# Editing a minibinder against a DUF424 domain-containing protein

Target, DUF424 domain-containing protein: MFSYNLFEQGSDRMLAVCDDDIIGKSFGTGDIEITVSEFYAGKKTGEKEILDIARRSTIINAVGNRIVNLLIKNGLVESSSVLDIGGVKHAQVVST

Starting minibinder: GKPLGFLKLKVDADDDDDDDDVKLTIENEDADEELIEIFEAVKDEVIDLVKEAKRKGRRNFPSTLRFPYDDKEAEVEVSFDFAPGIIILPIALN

All structures and binding outcomes here are computer predictions, not measurements.

## Mutant 1: p.Ala92Glu

Binder Ala92 makes no steady contact with the target. With glutamate there, predicted affinity is essentially unchanged. Glu92 hydrogen-bonds to target Ser37 but sits near the like charge of target Glu38, and hydrogen bonds from binder Thr64 and Glu77 are lost, so gains and costs may cancel.

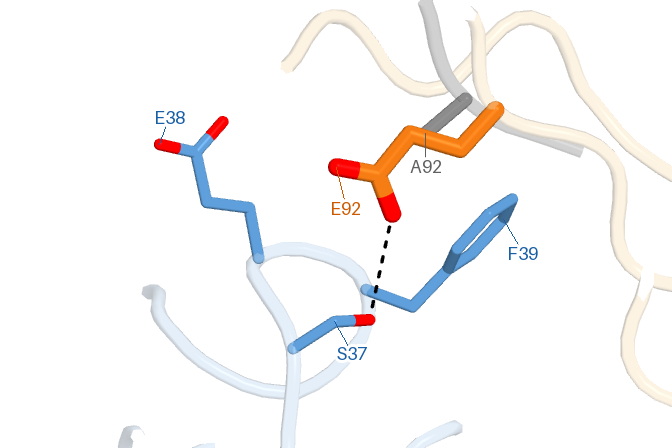
Close-up of p.Ala92Glu by target Ser37, Glu38 and Phe39, with the old side chain gray, the new one orange and target residues blue. In every panel, a dashed line is a polar contact in that particular model; the text follows the consensus of the predictions, so the two can differ.

## Mutant 2: p.Ile36Leu + p.Glu52Tyr

Both edits are in the binder's first helix, where Ile36 has no lasting target contact and Glu52 lies near the like-charged target Asp31. The mutant ties with the starting design in the prediction. Leu36 makes no steady contact either. Tyr52 removes the charge conflict but only grazes Asp31, which loses its salt bridge with binder Lys56.

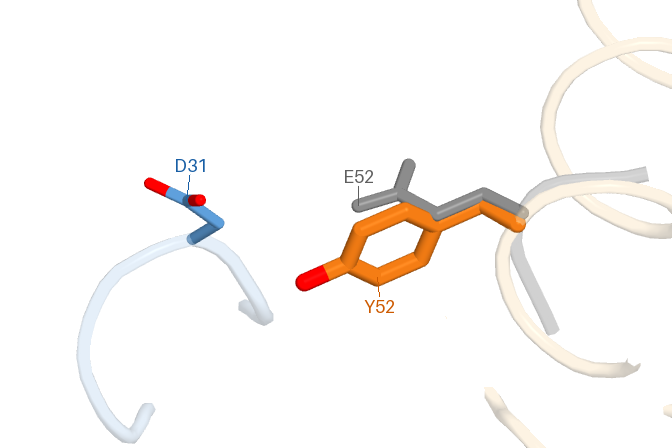
p.Glu52Tyr beside target Asp31.

## Mutant 3: p.Arg58Tyr + p.Ser79Arg

Binder Arg58, in a loop, forms a salt bridge with target Asp31 and rests on Ile32. Binder Ser79, in strand 4, hydrogen-bonds to target His90 and Gln92. Predicted affinity holds level. Arg79 keeps those bonds and adds packing around target Ile34, His90 and Gln92, perhaps offsetting the disengagement of Tyr58 and the loss of binder Thr64's backbone pairing.

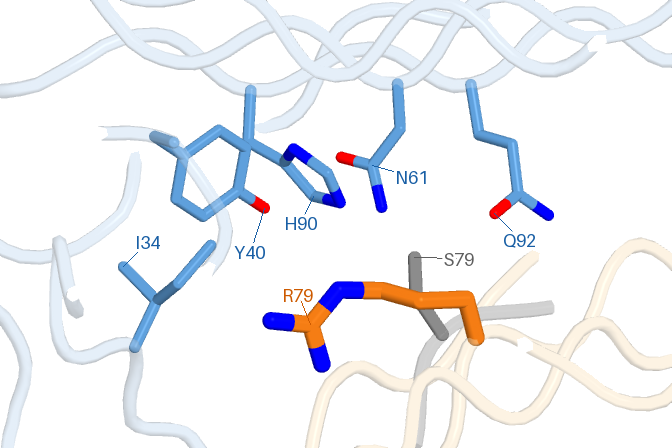
p.Ser79Arg among target Ile34, His90 and Gln92.

## Mutant 4: p.Glu52Met

This edit changes only binder Glu52, the acid near target Asp31. The prediction shows no real difference. Met52 hardly reaches Asp31, suggesting that removing the repulsion is not enough by itself.

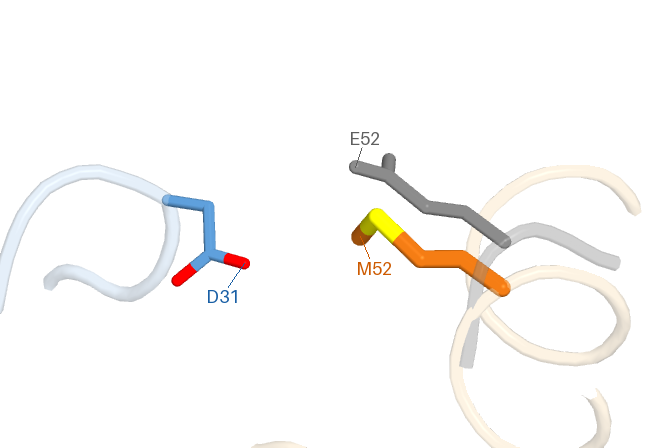
p.Glu52Met next to target Asp31.

## Mutant 5: p.Arg66Lys + p.Glu77Gln

Binder Arg66 hydrogen-bonds to target Thr35, while binder Glu77 lies against target Ile34 and bonds to Tyr40 and Asn61. Predicted affinity stays about the same. Lys66 lets go of the target and Gln77 drops the Asn61 bond, losses this design seems to tolerate.

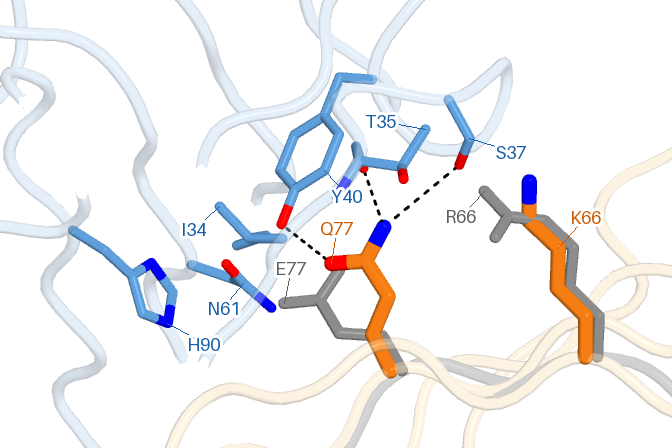
p.Arg66Lys + p.Glu77Gln with target Ile34, Thr35, Tyr40 and Asn61.

## Mutant 6: p.Pro62Val

Binder Pro62, in strand 3, sits against target Ile34, Leu83, Ile85 and His90. With valine, predicted affinity is far higher, and this mutant becomes the current lead.

Val62 keeps that largely hydrophobic packing and adds a backbone hydrogen bond with target Glu33. Proline has no backbone NH to donate, whereas valine has one and favors strand geometry. The likely gain is better pairing with the target's strand while the patch stays covered.

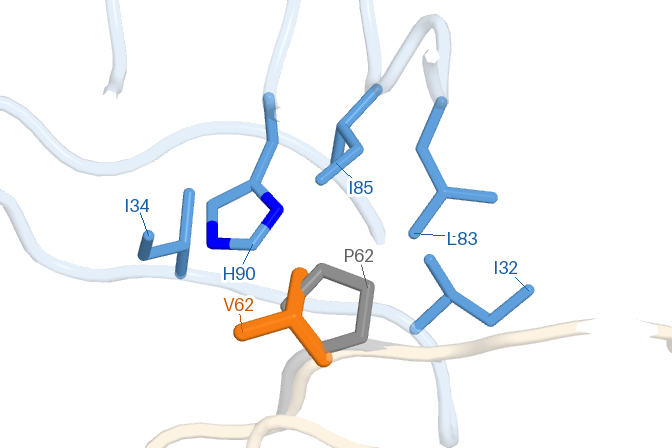
p.Pro62Val against target Ile34, Leu83, Ile85 and His90.

## Mutant 7: p.Asn60Leu + p.Ala92Phe

In the current lead, binder Asn60 hydrogen-bonds to the backbone of target Ser81 and touches Leu83, and binder Ala92 meets target Phe39. The mutant comes out behind in the prediction. Leu60 contacts Ser81 and Leu83, but its side chain cannot hydrogen-bond. Phe92 lies against the charged target Glu38 instead of Phe39. Either change could be responsible.

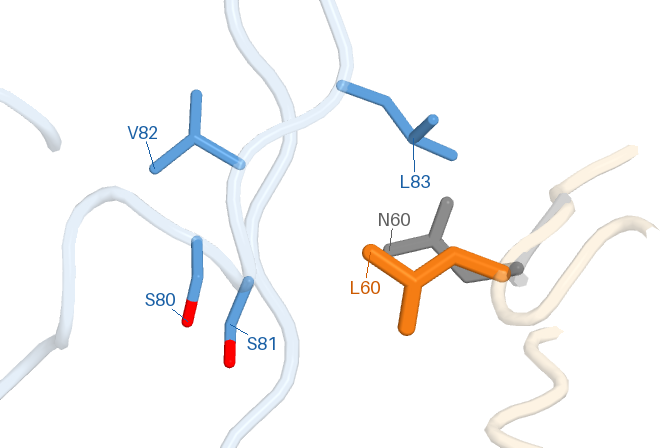
p.Asn60Leu near target Ser81 and Leu83.

## Mutant 8: p.Lys8Arg + p.Lys56Arg

Binder Lys8 and Lys56 form salt bridges with target Asp12 and Asp31, respectively. The swaps leave predicted affinity where it was. Arg8 keeps its bridge while Arg56 loses contact, so the bridge from position 56 appears dispensable.

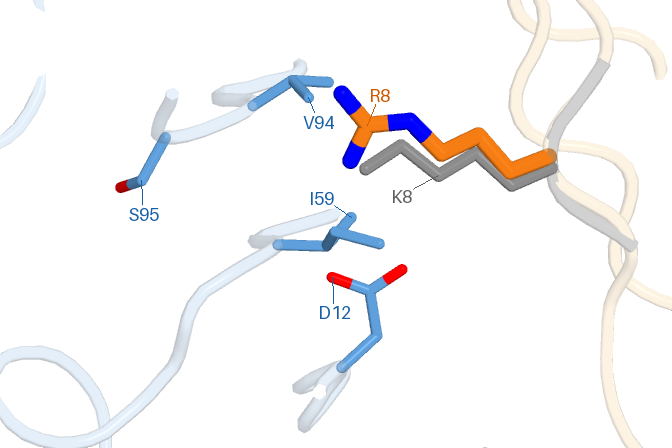
p.Lys8Arg beside target Asp12.

## Mutant 9: p.Pro90Ser

Binder Pro90, in strand 5, leans on target Phe39. Serine draws even with the current lead in the prediction. It retains that contact and hydrogen-bonds to target Asn61, but binder Glu75 loses its bond to target Ser37, one of several shifts that may balance out.

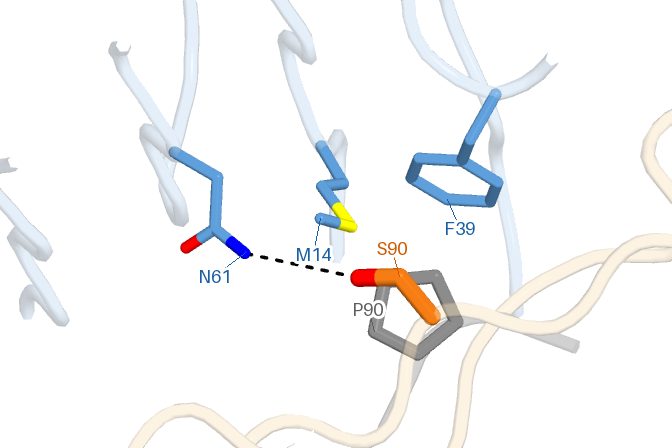
p.Pro90Ser with target Phe39 and Asn61.

## Mutant 10: p.Phe61Leu

Binder Phe61, in strand 3, only brushes target Asp31, Ile32 and Leu83. Predicted affinity shows little change. Leu61 settles against Ile32, but backbone bonds from binder Lys2 and Phe6 disappear. Either hydrophobic side chain seems adequate here.

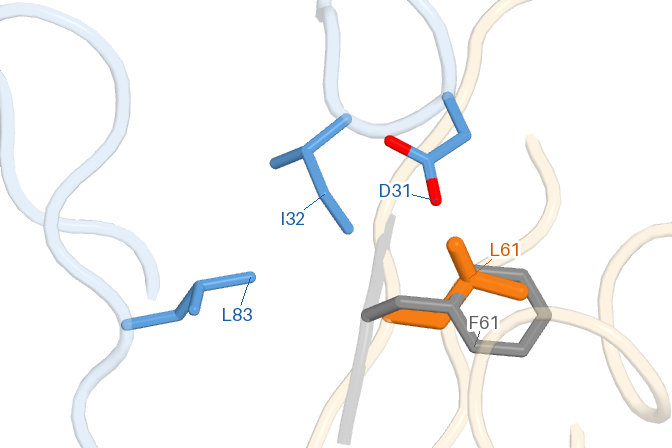
p.Phe61Leu near target Asp31, Ile32 and Leu83.

## Mutant 11: p.Ser63Leu + p.Thr64Trp

Binder Ser63 is in marginal contact with target Asp31 and Glu33. Binder Thr64 pairs its backbone with target Glu33, bonds to the Thr35 backbone and nestles against Ile34 and Thr35. Predicted affinity is far lower.

Leu63 remains marginal, and Trp64 loses the threonine's hydrogen bonds and close packing. The bulky indole probably disrupts strand pairing, although placing leucine beside acidic residues may also contribute.

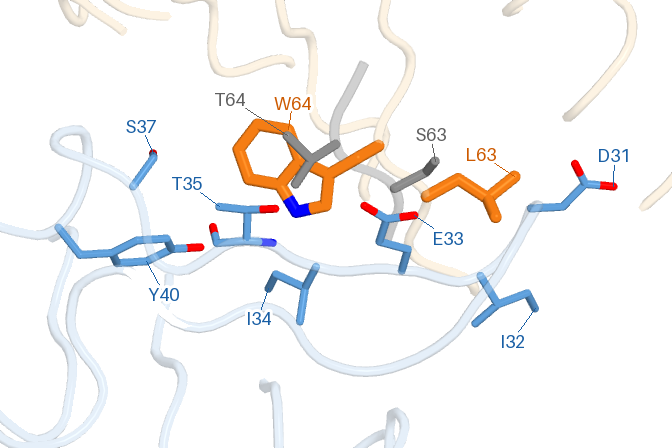
p.Ser63Leu + p.Thr64Trp along target Asp31, Glu33, Ile34 and Thr35.

## Mutant 12: p.Glu75Gln + p.Glu77Gln

In strand 4, binder Glu75 bonds to target Ser37 and touches Phe39. Binder Glu77 lies against target Ile34, Phe39 and Tyr40 and bonds to Tyr40 and Asn61. This pair falls behind the current lead in the prediction. Gln75 scarcely reaches Ser37, and Gln77 keeps its hydrogen bonds but loses its packing. A looser fit may explain the drop, though neither edit is isolated.

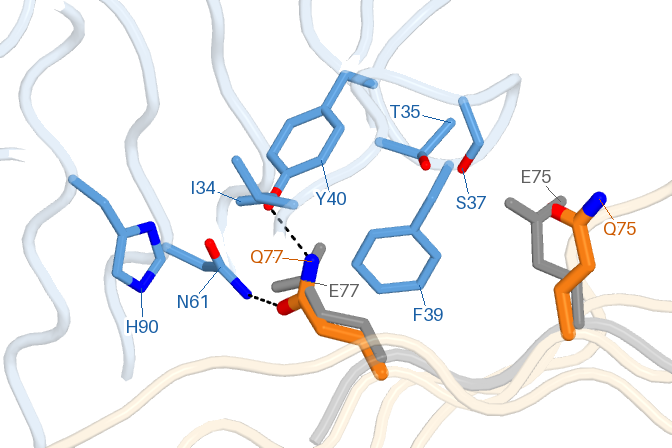
p.Glu75Gln + p.Glu77Gln facing target Ser37, Phe39, Tyr40 and Asn61.

## Mutant 13: p.Asn28Ser + p.Ser63Lys

Binder Asn28, in a loop, skims target Gln9, and binder Ser63 skims target Asp31 and Glu33. The mutant comes out ahead in the prediction, and both edits pass into the current lead.

Ser28 hydrogen-bonds to Gln9, and Lys63 to the backbone of target Gly30. Lysine's positive charge plausibly suits this acidic stretch too, but the two edits cannot be credited separately.

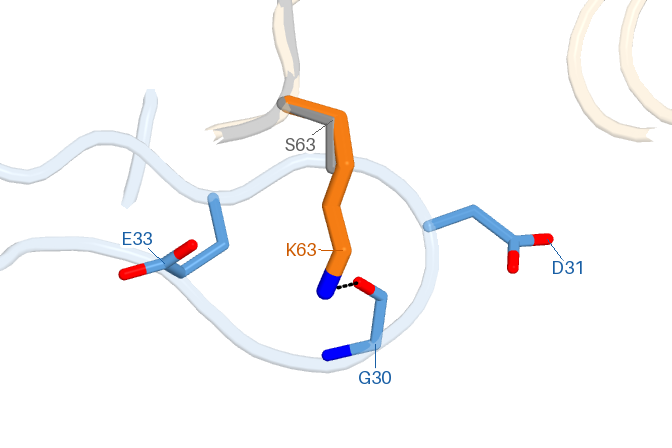
p.Ser63Lys by target Gly30, Asp31 and Glu33.

## Mutant 14: p.Asn60Leu + p.Ser79Asn

Binder Asn60 still holds the target's Ser81 backbone and touches Leu83, while binder Ser79 bonds to target Gln92. Predicted affinity is comparable to that of the current lead. Leu60 again trades its hydrogen bond for packing. Asn79 keeps a backbone bond to Gln92 and adds a bond to target His90. Leucine at 60 is therefore not always costly, at least with this partner edit.

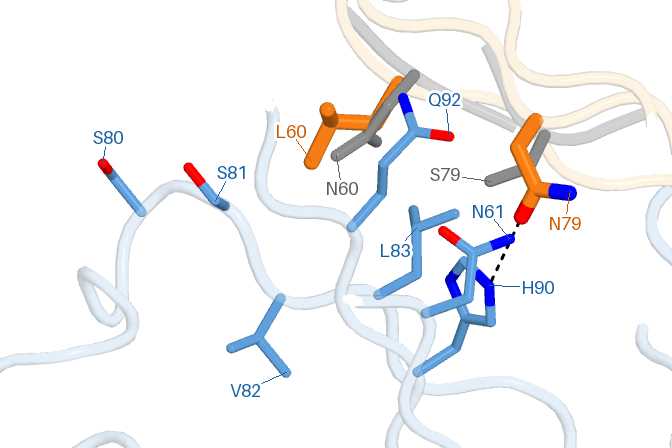
p.Asn60Leu + p.Ser79Asn with target Ser81, Leu83, His90 and Gln92.

## Mutant 15: p.Glu52Trp + p.Glu75Arg

Binder Glu52 remains near the like charge of target Asp31, and binder Glu75 hydrogen-bonds to target Ser37. Predicted affinity is higher, so the current lead takes on both edits.

Trp52 hydrogen-bonds to Asp31 and covers it and target Ile32, engaging where tyrosine and methionine hardly did. Arg75 stretches along target Ser37, Glu38 and Phe39, forming a salt bridge with Glu38. Together these apparently outweigh the loss of the Asp31 bridges from binder Lys56 and Arg58, though each edit's share is unknown.

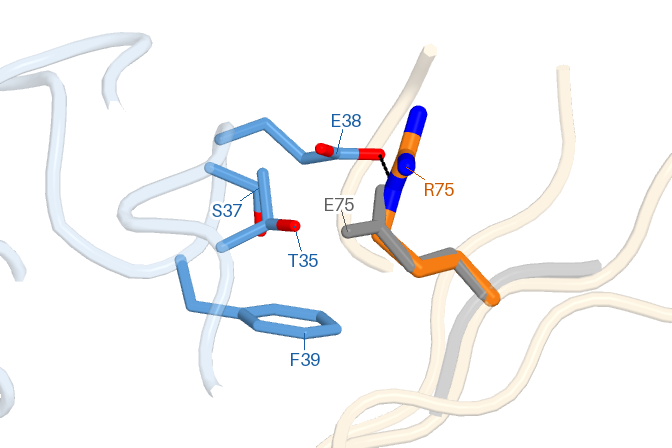
p.Glu75Arg alongside target Ser37, Glu38 and Phe39.

## Mutant 16: p.Arg58Tyr + p.Glu77Gln

Binder Arg58 now just rests on target Ile32. Binder Glu77 contacts target Ile34, Phe39 and Tyr40, with bonds to Tyr40 and Asn61. Predicted affinity is lower. Tyr58 keeps the Ile32 contact, but Gln77 again sheds its packing, and binder Trp52 loses its bond to target Asp31. Both edits were tolerated in other pairings on the starting design, so their cost seems to depend on context.

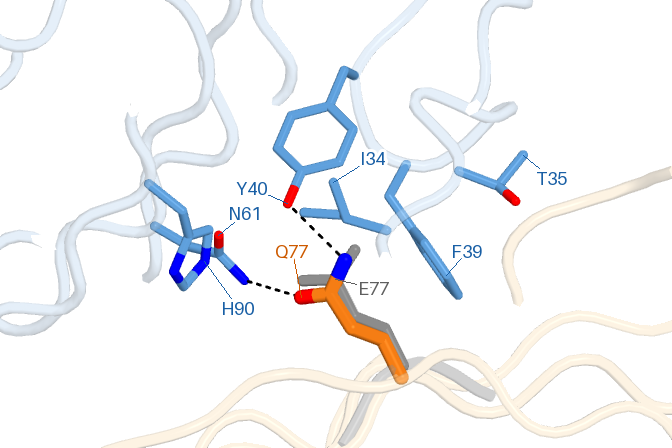
p.Glu77Gln among target Ile34, Phe39, Tyr40 and Asn61.

## Mutant 17: p.Asp81Tyr + p.Ile88Met

Binder Asp81, in strand 4, makes only glancing contact with target Ser81 and Gln92. Binder Ile88, in strand 5, sits against target Ile59, Gln92 and Val94. The mutant comes out far behind in the prediction.

The new contacts do not explain this: Tyr81 bonds to target His90 and lies against it and Gln92, while Met88 keeps isoleucine's partners and adds target Met14. However, binder Arg59 and Asn60 lose their backbone holds on target Ser80 and Ser81, possibly because the added bulk displaces that region.

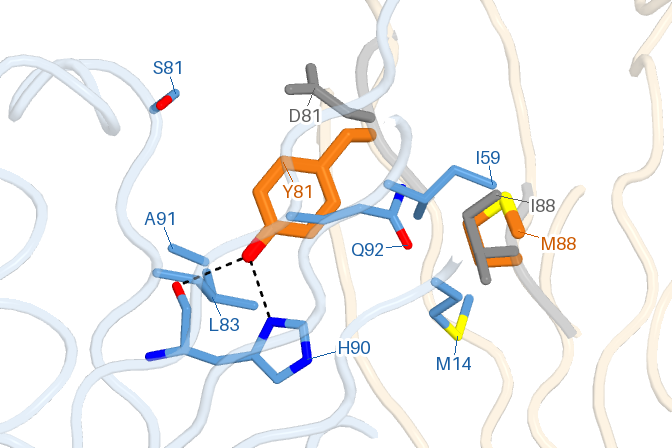
p.Asp81Tyr + p.Ile88Met with target Met14, Ile59, Ser81, His90 and Gln92.

## Mutant 18: p.Asp30Gln + p.Pro90Leu

Binder Asp30, in a loop, grazes target Gln9, and binder Pro90 touches target Met14 and Phe39. The prediction finds little to separate this mutant from the current lead. Gln30 stays peripheral, and Leu90 extends its contacts to target Phe7. With serine also tolerated, position 90 appears permissive.

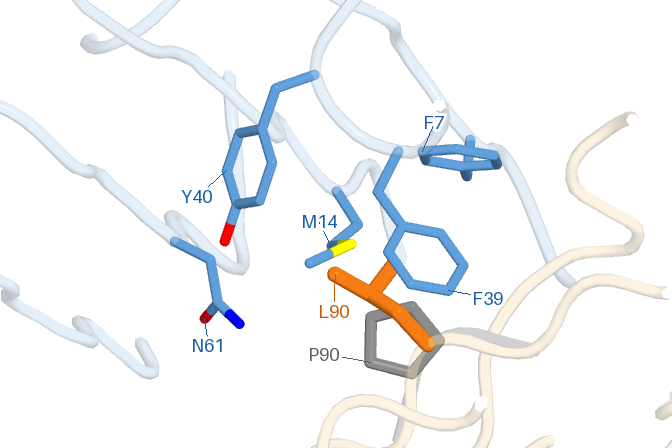
p.Pro90Leu against target Phe7, Met14 and Phe39.

## The resulting design

The best design overall is mutant 15, which carries p.Asn28Ser + p.Glu52Trp + p.Pro62Val + p.Ser63Lys + p.Glu75Arg. Its predicted affinity is far higher than the starting design's, and its interface is modelled with confidence.

Final sequence: GKPLGFLKLKVDADDDDDDDDVKLTIESEDADEELIEIFEAVKDEVIDLVKWAKRKGRRNFVKTLRFPYDDKEARVEVSFDFAPGIIILPIALN

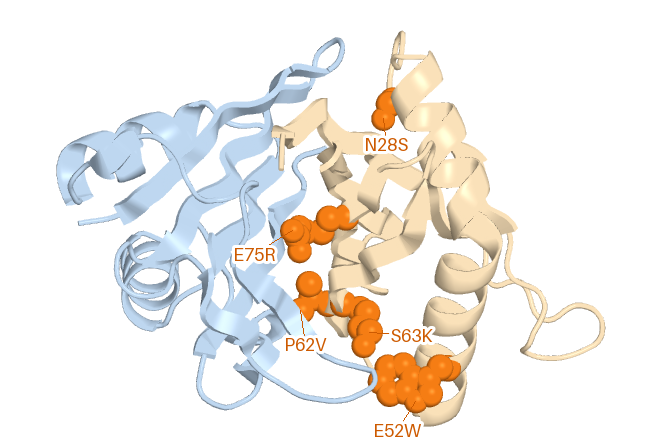
The whole final complex, with the target pale blue, the binder pale orange and side chains that differ from the start as orange spheres.

## What this target wants from a binder

Above all, the predictions favor a binder strand that pairs with the target around Glu33 to Thr35. Binder position 62 suits valine, which offers a backbone NH and covers target Ile34, Leu83, Ile85 and His90. Position 64 suits a compact threonine that maintains the backbone bonds.

Near the target's acids, the favored designs carry side chains that reach and bond, although the gains came from paired edits. In the final model, binder Lys63 bridges to target Glu33, Arg75 bridges to Glu38, and Trp52 bonds to Asp31 while covering Ile32. A small polar Ser28 sits by target Gln9.

The predictions also support keeping binder Glu77 against target Tyr40 and Asn61, and binder Arg59 and Asn60 on target Ser80 and Ser81. Hydrophobic contacts persist from binder Phe6 to target Phe7, Met14 and Ile59, and from binder Ile86 and Ile88 to target Val94, though their individual worth is untested. Binder positions 61 and 90 allow some variety.

The predictions disfavor proline at binder position 62 and the bulkier pairs Leu63 with Trp64, Tyr81 with Met88, and Leu60 with Phe92. Gln77 is also a risk once Val62 is present. Extra contacts offer little predicted benefit when they come at the expense of existing backbone hydrogen bonds.